The site on this FeoB-type G domain-containing protein from Methanomicrobia posed a problem of mixed chemistry. Its helices carry leucine, isoleucine and phenylalanine side chains that suit burial, interspersed with arginines and carboxylates that need water or a polar partner. The task was to cover that surface with a 67-residue minibinder.

Target sequence: MGGGDSMKIFLAGNPNVGKSVLFNRLTSTTVRTHAFVSNYPGTTVDYFVSSTEIKGKKVEVIDLPGVYSLRSTNEAEEVALKILKDCGTEDVVINVIDATRMRNGLFLTLDLIERGYPLVIAVNMMDMAEKRGIEIDLNTLESIMQVPVVGTVAIKGEGIDKLIMRIEEKKVGNIEELVNGCRGKG

Starting binder: MKTKEDVIELLKDPKNSNLIILDILVKINEGSGKSPEEIQELYFGDDEDVDFDLEEFLKDFEEFIKE

In silico complex, binder last:
């Protein structure tokens, strides 16, 4: 599983979706060295890496720069794409989406699916969505996207165990089926 | 039916991505009792760059999926 003996987990998402909180929950280490020197070479873009253990296996968790797309419209998107070149078939991208701002999150999701990464979707901030009267059918979302979808409230630790269990169920989506399954009037 | 190459070309235009996203959002909120118009307003109503119209969306989407 994964290059050598470790799987890589890439966290992708828009800025301010709770991705760093999820990063901390997944790594559960005391090593939260948030004062990283920026280091994708030749850029000012920071990203974070931590090694941890999930279900007795070593994993490397990579917290990508926050982006709204993978269309190389800015330096952060270029860096995210370069880092994602290391995502192999044994690895996974966890696409973190803010449940209260699903439109922006799903734009990135389409880009991720189009590029063929093994994917799991974490729909975060489910408590805030509920408070705003936003009801999201995660089973339907999972059926449409054909990749695992898990609801989380990262700041409360809710859904994290389920997310960890479902990492092994990662899937490469099918952008053709997704687009051809869209219907304007039914 | 669109091929992979056709889909990739189509998704280069963000308007088409937004139409697909609206379709997804309508489907995942179907049990909420909200109309498609209410869902559109919920997720797209504060977008300064979008003059998104449900009638236009349905028309464009029908053309999009017809081939």

All structures and outcomes here were computed, and none was measured. Residues numbered up to 67 are the binder's, and all higher numbers are the target's. Each trial was compared with the working design, the best so far.

## Trial 1

Lys27→Tyr, Asn29→Tyr and Glu62→Asn were predicted to weaken binding. Tyr27 stayed against target Ile144 but lacked the lysine's hydrogen bond to the Gly181 backbone. Tyr29 settled against Ile134 and Ile136, while position 62 remained off the interface. The added aromatic contact apparently did not offset the losses, which included Asp47's salt bridge to Arg103.

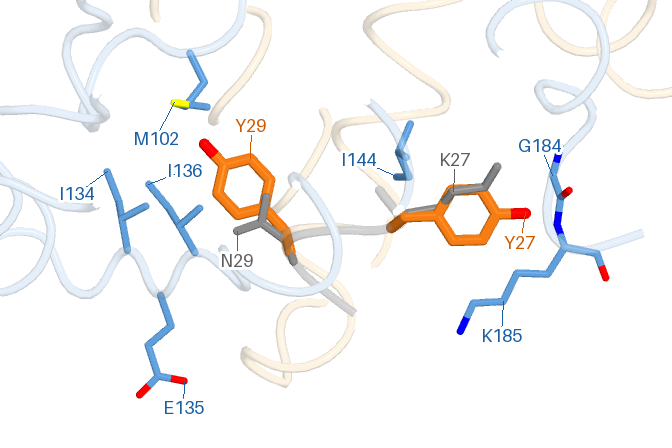
Lys27→Tyr and Asn29→Tyr near Ile134, Ile136 and Ile144, with old side chains gray, new ones orange and target residues blue. Each close-up shows one of several predicted models, with close polar atoms joined by dashes; the description keeps to bonds found in a majority of the models.

## Trial 2

With Ser17→Asp, Asp23→Lys and Ile28→Asn, predicted affinity was about unchanged. Asp17 replaced a hydrogen bond to target Arg71 with a salt bridge, but sat near the like-charged Asp111. Lys23 hydrogen-bonded to the Cys182 backbone. Asn28 still bonded to Asp137 but gave up the packing against Thr140 and Leu141. Gains and losses may have cancelled, and none was kept.

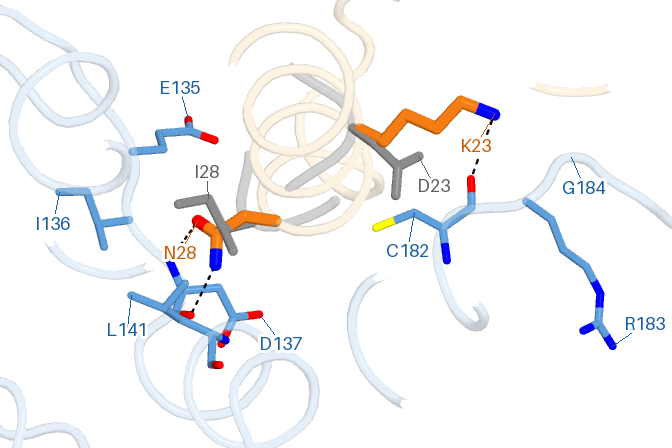
Ile28→Asn and Asp23→Lys with target Asp137, Leu141 and Cys182.

## Trial 3

Lys4→Arg, Ile21→Glu and Ile24→Leu gave what was expected to be a much weaker binder. Ile21, on helix 2, had nestled among target Arg103, Leu106, Phe107 and Leu110. Glutamate lost Leu110 and put a carboxylate in largely nonpolar surroundings, a likely cost despite a hydrogen bond to the Phe107 backbone. Leu24 added contact with Met145, and Arg4 bonded to the Glu114 backbone.

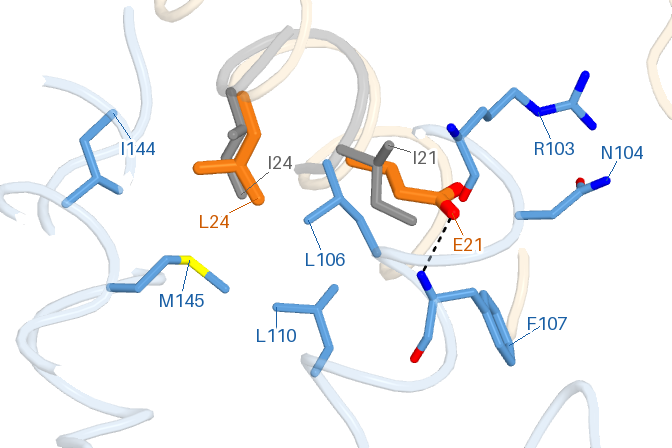
Ile21→Glu and Ile24→Leu beside target Leu106, Phe107, Leu110 and Ile144.

## Trial 4

Asp23→Glu, Ile24→Arg and Asp47→Leu were far inferior by the score. The variant could not be placed reliably, so its contacts were unknown. Arginine may have been a poor partner for target Ile144, which Ile24 had covered, and leucine could not replace Asp47's salt bridge to Arg103.

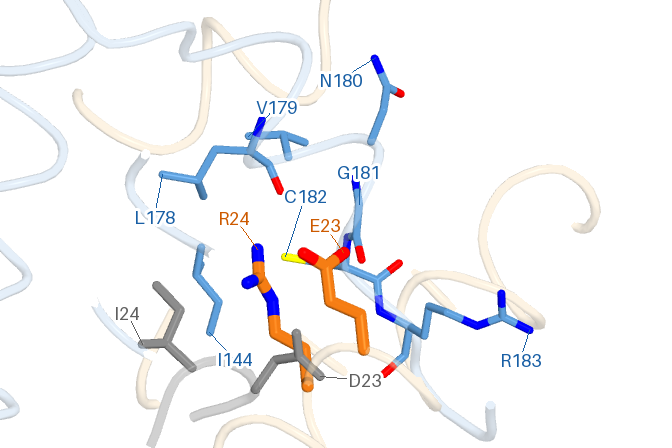
Ile24→Arg and Asp23→Glu near target Ile144 and Cys182, with the variant laid onto the earlier design's pose.

## Trial 5

Lys2→Met, Phe61→Tyr and Glu67→Gln were predicted to bind far more tightly. Met2 preserved a backbone hydrogen bond to target Asn180 and also lay against Arg183, plausibly helped by the removal of a positive charge. Gln67 reached Arg183 too, whereas Tyr61 made no lasting contact. Tyr43 gained a hydrogen bond to the Glu135 backbone, and Asp47's salt bridge disappeared. All three mutations entered the working design, with the credit unresolved among them.

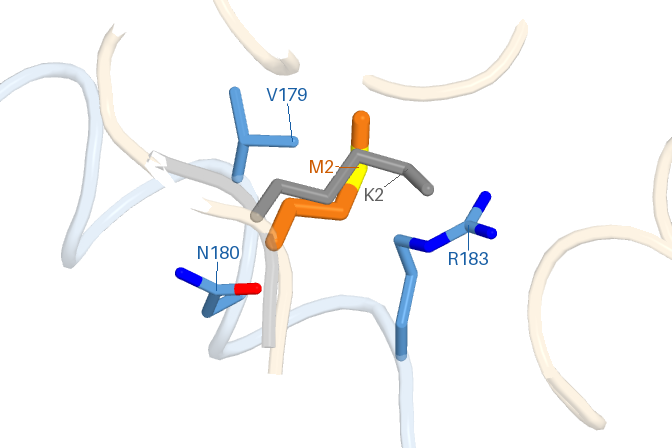
Lys2→Met beside target Val179, Asn180 and Arg183.

## Trial 6

Val7→Lys, Asp23→Trp and Ser32→Asn were expected to reduce affinity. Lysine lost the nonpolar contacts that Val7, on helix 1, had made with target Ile175 and Val179. Trp23 spread over Ile144, Gly181 and Cys182, but Ile24 left Ile144, so the ring may just have displaced useful packing. Asn32 leaned on Glu135, and Met2 lost its hold on Asn180 and Arg183.

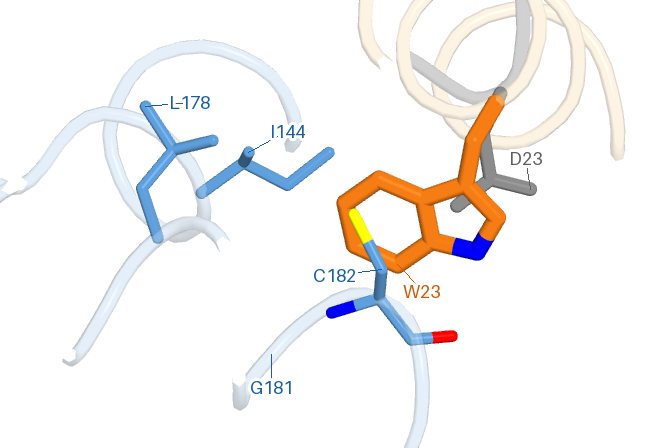
Asp23→Trp among target Ile144, Gly181 and Cys182.

## Trial 7

Asn18→Tyr, Phe64→Gly and Gln67→Trp were expected to hurt. Tyr18 rested against target Arg103 and Phe107, which asparagine had only grazed. However, Gly64 scarcely reached Arg183, and both Trp67 and Met2 were out of contact with it. Uncovering that arginine probably outweighed the gain, and glycine may also have loosened helix 4.

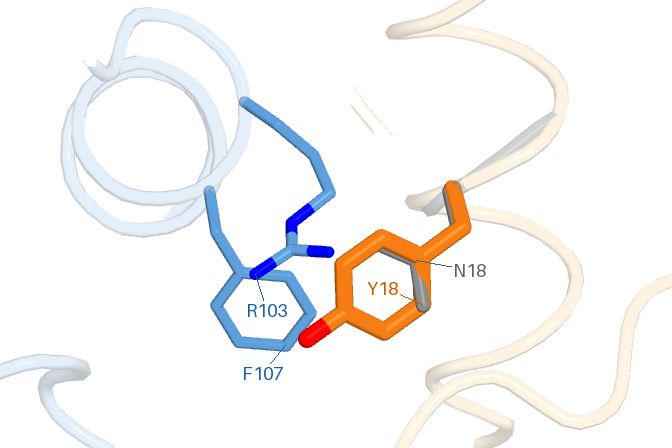
Asn18→Tyr against target Arg103 and Phe107.

## Trial 8

The variant carrying Ser17→Lys, Asn18→Asp and Leu58→Tyr was expected to be a stronger binder. Lys17 gave up serine's hydrogen bond to target Arg71, but lay along Phe107 and Leu110 and formed a salt bridge with Asp111. Asp18 paired with Arg103, as Asp47 did once again. Tyr58 had no persistent contact. Charge matching was the likely benefit, though no mutation was tested alone. All three were carried forward.

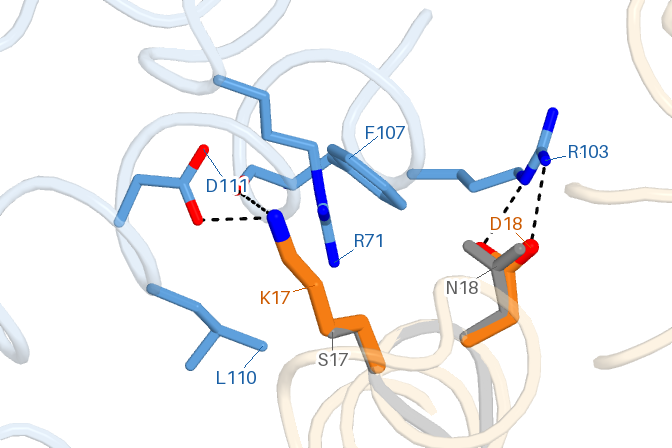
Ser17→Lys and Asn18→Asp facing target Arg103, Phe107, Leu110 and Asp111.

## Trial 9

Glu5→Lys, Asn29→Thr and Asp47→Asn came out roughly level by the score. Position 5 stayed off the interface and position 29 at its fringe. Asn47 lost the salt bridge to target Arg103, which suggested that this loop contact was dispensable, although new backbone hydrogen bonds accepted or donated by Ser32 and Tyr43 may have compensated. The working design stood.

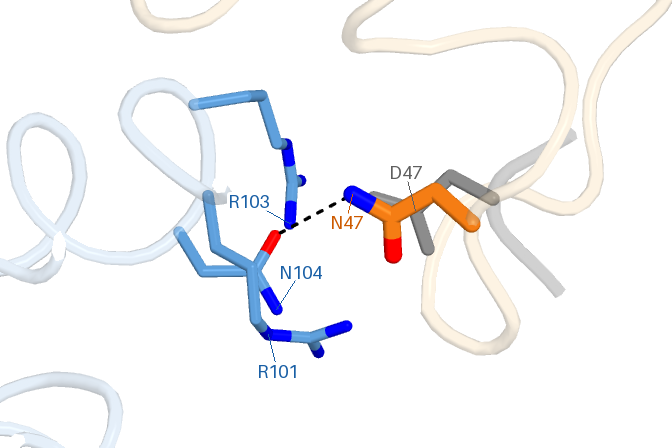
Asp47→Asn near target Arg101, Arg103 and Asn104.

## Trial 10

Ile20→Val, Asp47→Asn and Asp49→Leu were predicted to weaken binding greatly. Ile20 had spanned target Leu110, Val179 and Cys182, while the shorter valine reached only Val179. Phe64 and Gln67 also left Arg183. Since Asn47 had been tolerated in trial 9, the lost packing was a likelier cause, though Leu49, which lost aspartate's faint contact with Arg103, could have contributed.

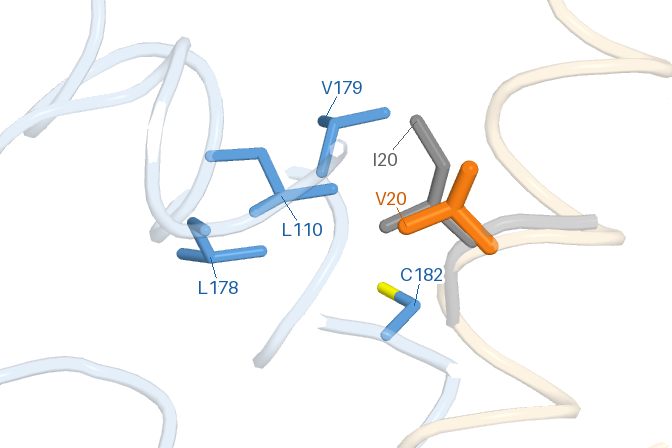
Ile20→Val among target Leu110, Val179 and Cys182.

## Trial 11

Weaker binding was predicted for Asp23→Ala, Lys27→Gln and Asp49→Leu. Ala23 still touched target Cys182, but Ile20 no longer did. Gln27, like the earlier tyrosine, kept Ile144 and lost the hydrogen bond to Gly181, hinting that lysine's long reach and terminal amine suited that backbone. Leu49 again stayed clear of the target.

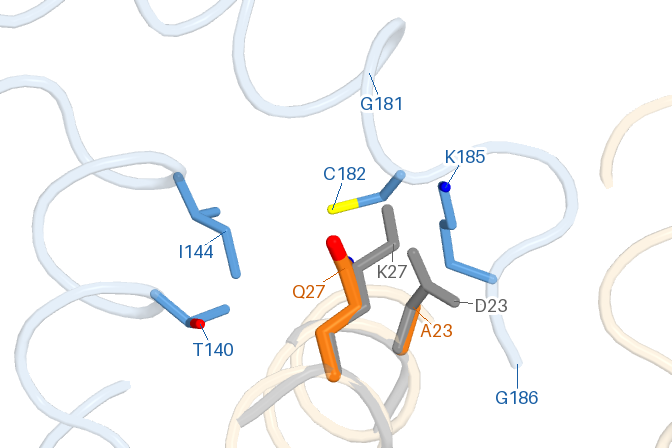
Lys27→Gln and Asp23→Ala near target Ile144, Gly181 and Cys182.

## Trial 12

Asp23→Pro, Leu25→Asn and Val50→Ser were expected to reduce affinity sharply. Pro23 lost target Cys182 and, lacking a backbone NH, may have distorted helix 2. Polar Asn25 only skimmed Met102 and Leu106, which leucine had covered, and Ser50 lost valine's contact with Arg103. Any of these could have been costly.

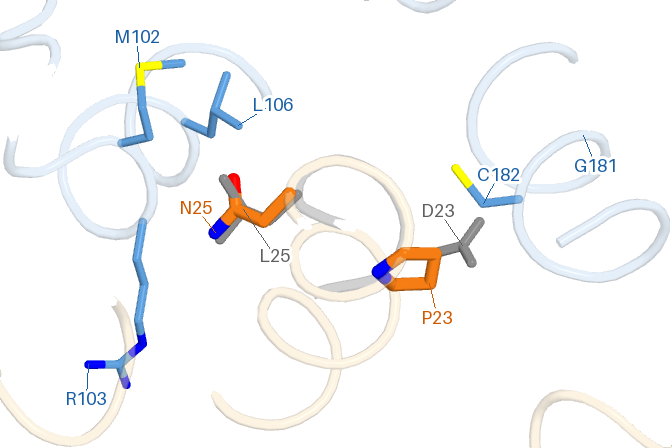
Leu25→Asn and Asp23→Pro with target Met102, Leu106 and Cys182.

## Trial 13

Ile8→Asn, Phe44→Asn and Phe52→Met produced a far weaker predicted binder. Asn44 hydrogen-bonded to target Arg103 in place of the ring's packing, and Asp18's salt bridge to that arginine vanished. Positions 8 and 52 lost only marginal contacts. An aromatic face may suit arginine better than an amide does, or the mutations may have unsettled the binder's own core.

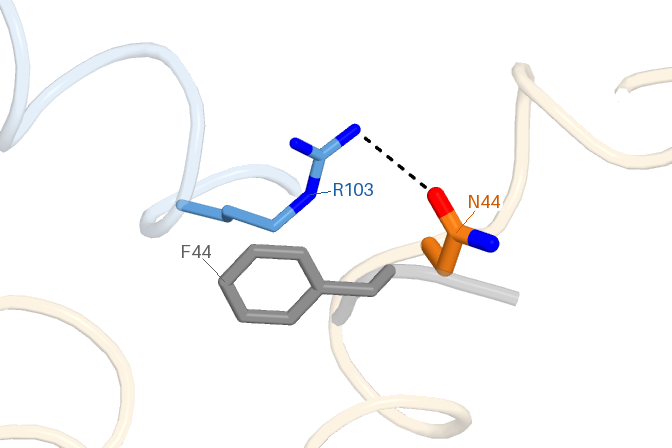
Phe44→Asn at target Arg103, with the old binder laid onto the new pose.

## Trial 14

Phe44→Ile, Asp49→Tyr and Ile65→Phe were expected to hurt badly. Ile44 hardly reached target Arg103, though Tyr49 now lay against it. Phe65 met Arg183 but lost isoleucine's main-chain hydrogen bond with Gly184. Phe64 left Arg183 and Ile20 left Leu110, suggesting that the binder had shifted.

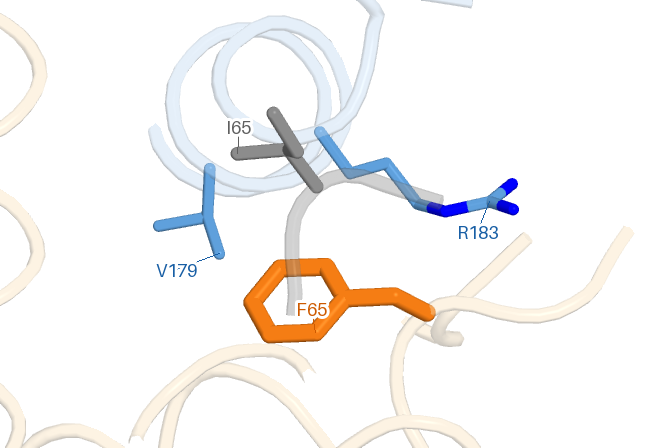
Ile65→Phe near target Val179 and Arg183, with the old binder laid onto the new pose.

## Trial 15

By the score, Lys12→Gly, Ile24→Tyr and Ile65→Leu were greatly inferior. Tyr24 reached target Met145 and hydrogen-bonded to the Leu178 backbone, but lost Leu106. Ile20 lost Leu110 and Ile21 lost Arg103, as if the bulky ring had pushed helix 2 aside. Leu65 lacked the Gly184 bond, while position 12 remained marginal near Arg71.

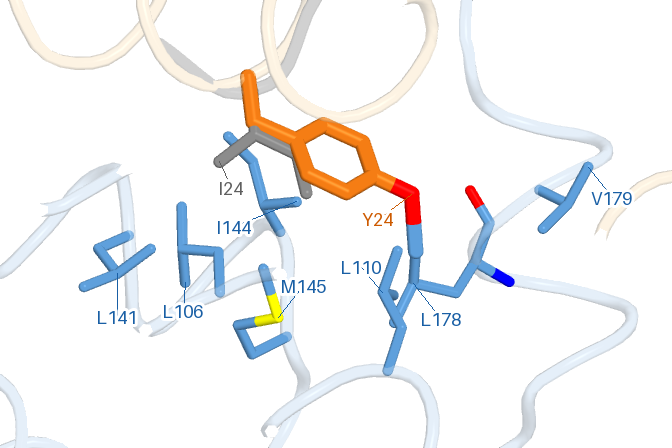
Ile24→Tyr among target Leu106, Ile144, Met145 and Leu178.

## What the target wants

The best design came from trial 8 and was predicted to bind far more tightly than the start, through a confidently modelled interface. It carried Lys2→Met, Ser17→Lys, Asn18→Asp, Leu58→Tyr, Phe61→Tyr and Glu67→Gln.

Final binder: MMTKEDVIELLKDPKNKDLIILDILVKINEGSGKSPEEIQELYFGDDEDVDFDLEEFYKDYEEFIKQ

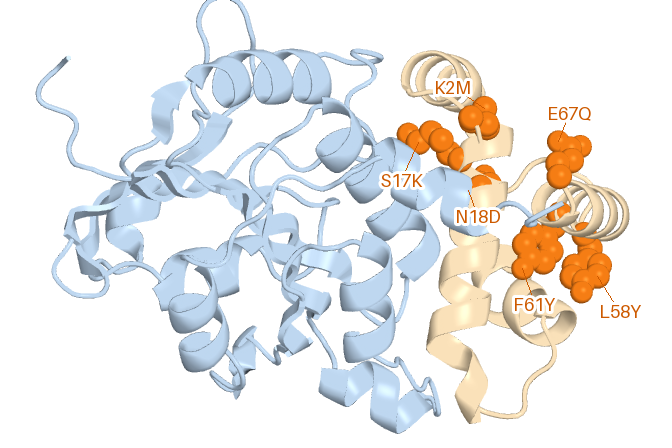
The final complex, with the target pale blue, the binder pale orange and side chains that differ from the start as orange spheres.

Mutations always came in groups, so each preference is an inference. The predictions favored an aliphatic face on helix 2, with Ile20, Ile21, Ile24 and Leu25 covering target Met102, Leu106, Phe107, Leu110 and Ile144, and Val7 beside it against Ile175 and Val179. Around that face, they favored Lys17 opposite Asp111, Asp18 and aromatic Phe44 at Arg103, and Lys27 reaching the Gly181 backbone. Uncharged Met2, Phe64 and Gln67 suited Arg183, with Ile65 bonded to Gly184. Ile28 and Asp47 appeared more replaceable.

The predictions argued against charged or polar side chains in the aliphatic face, a shorter residue at 20, proline within helix 2 and uncovering Arg183. Every variant that replaced Ile24, Phe44 or Ile65 scored far lower, even when it gained contacts, so the predictions favored preserving the close nonpolar fit and matching charges around its edge.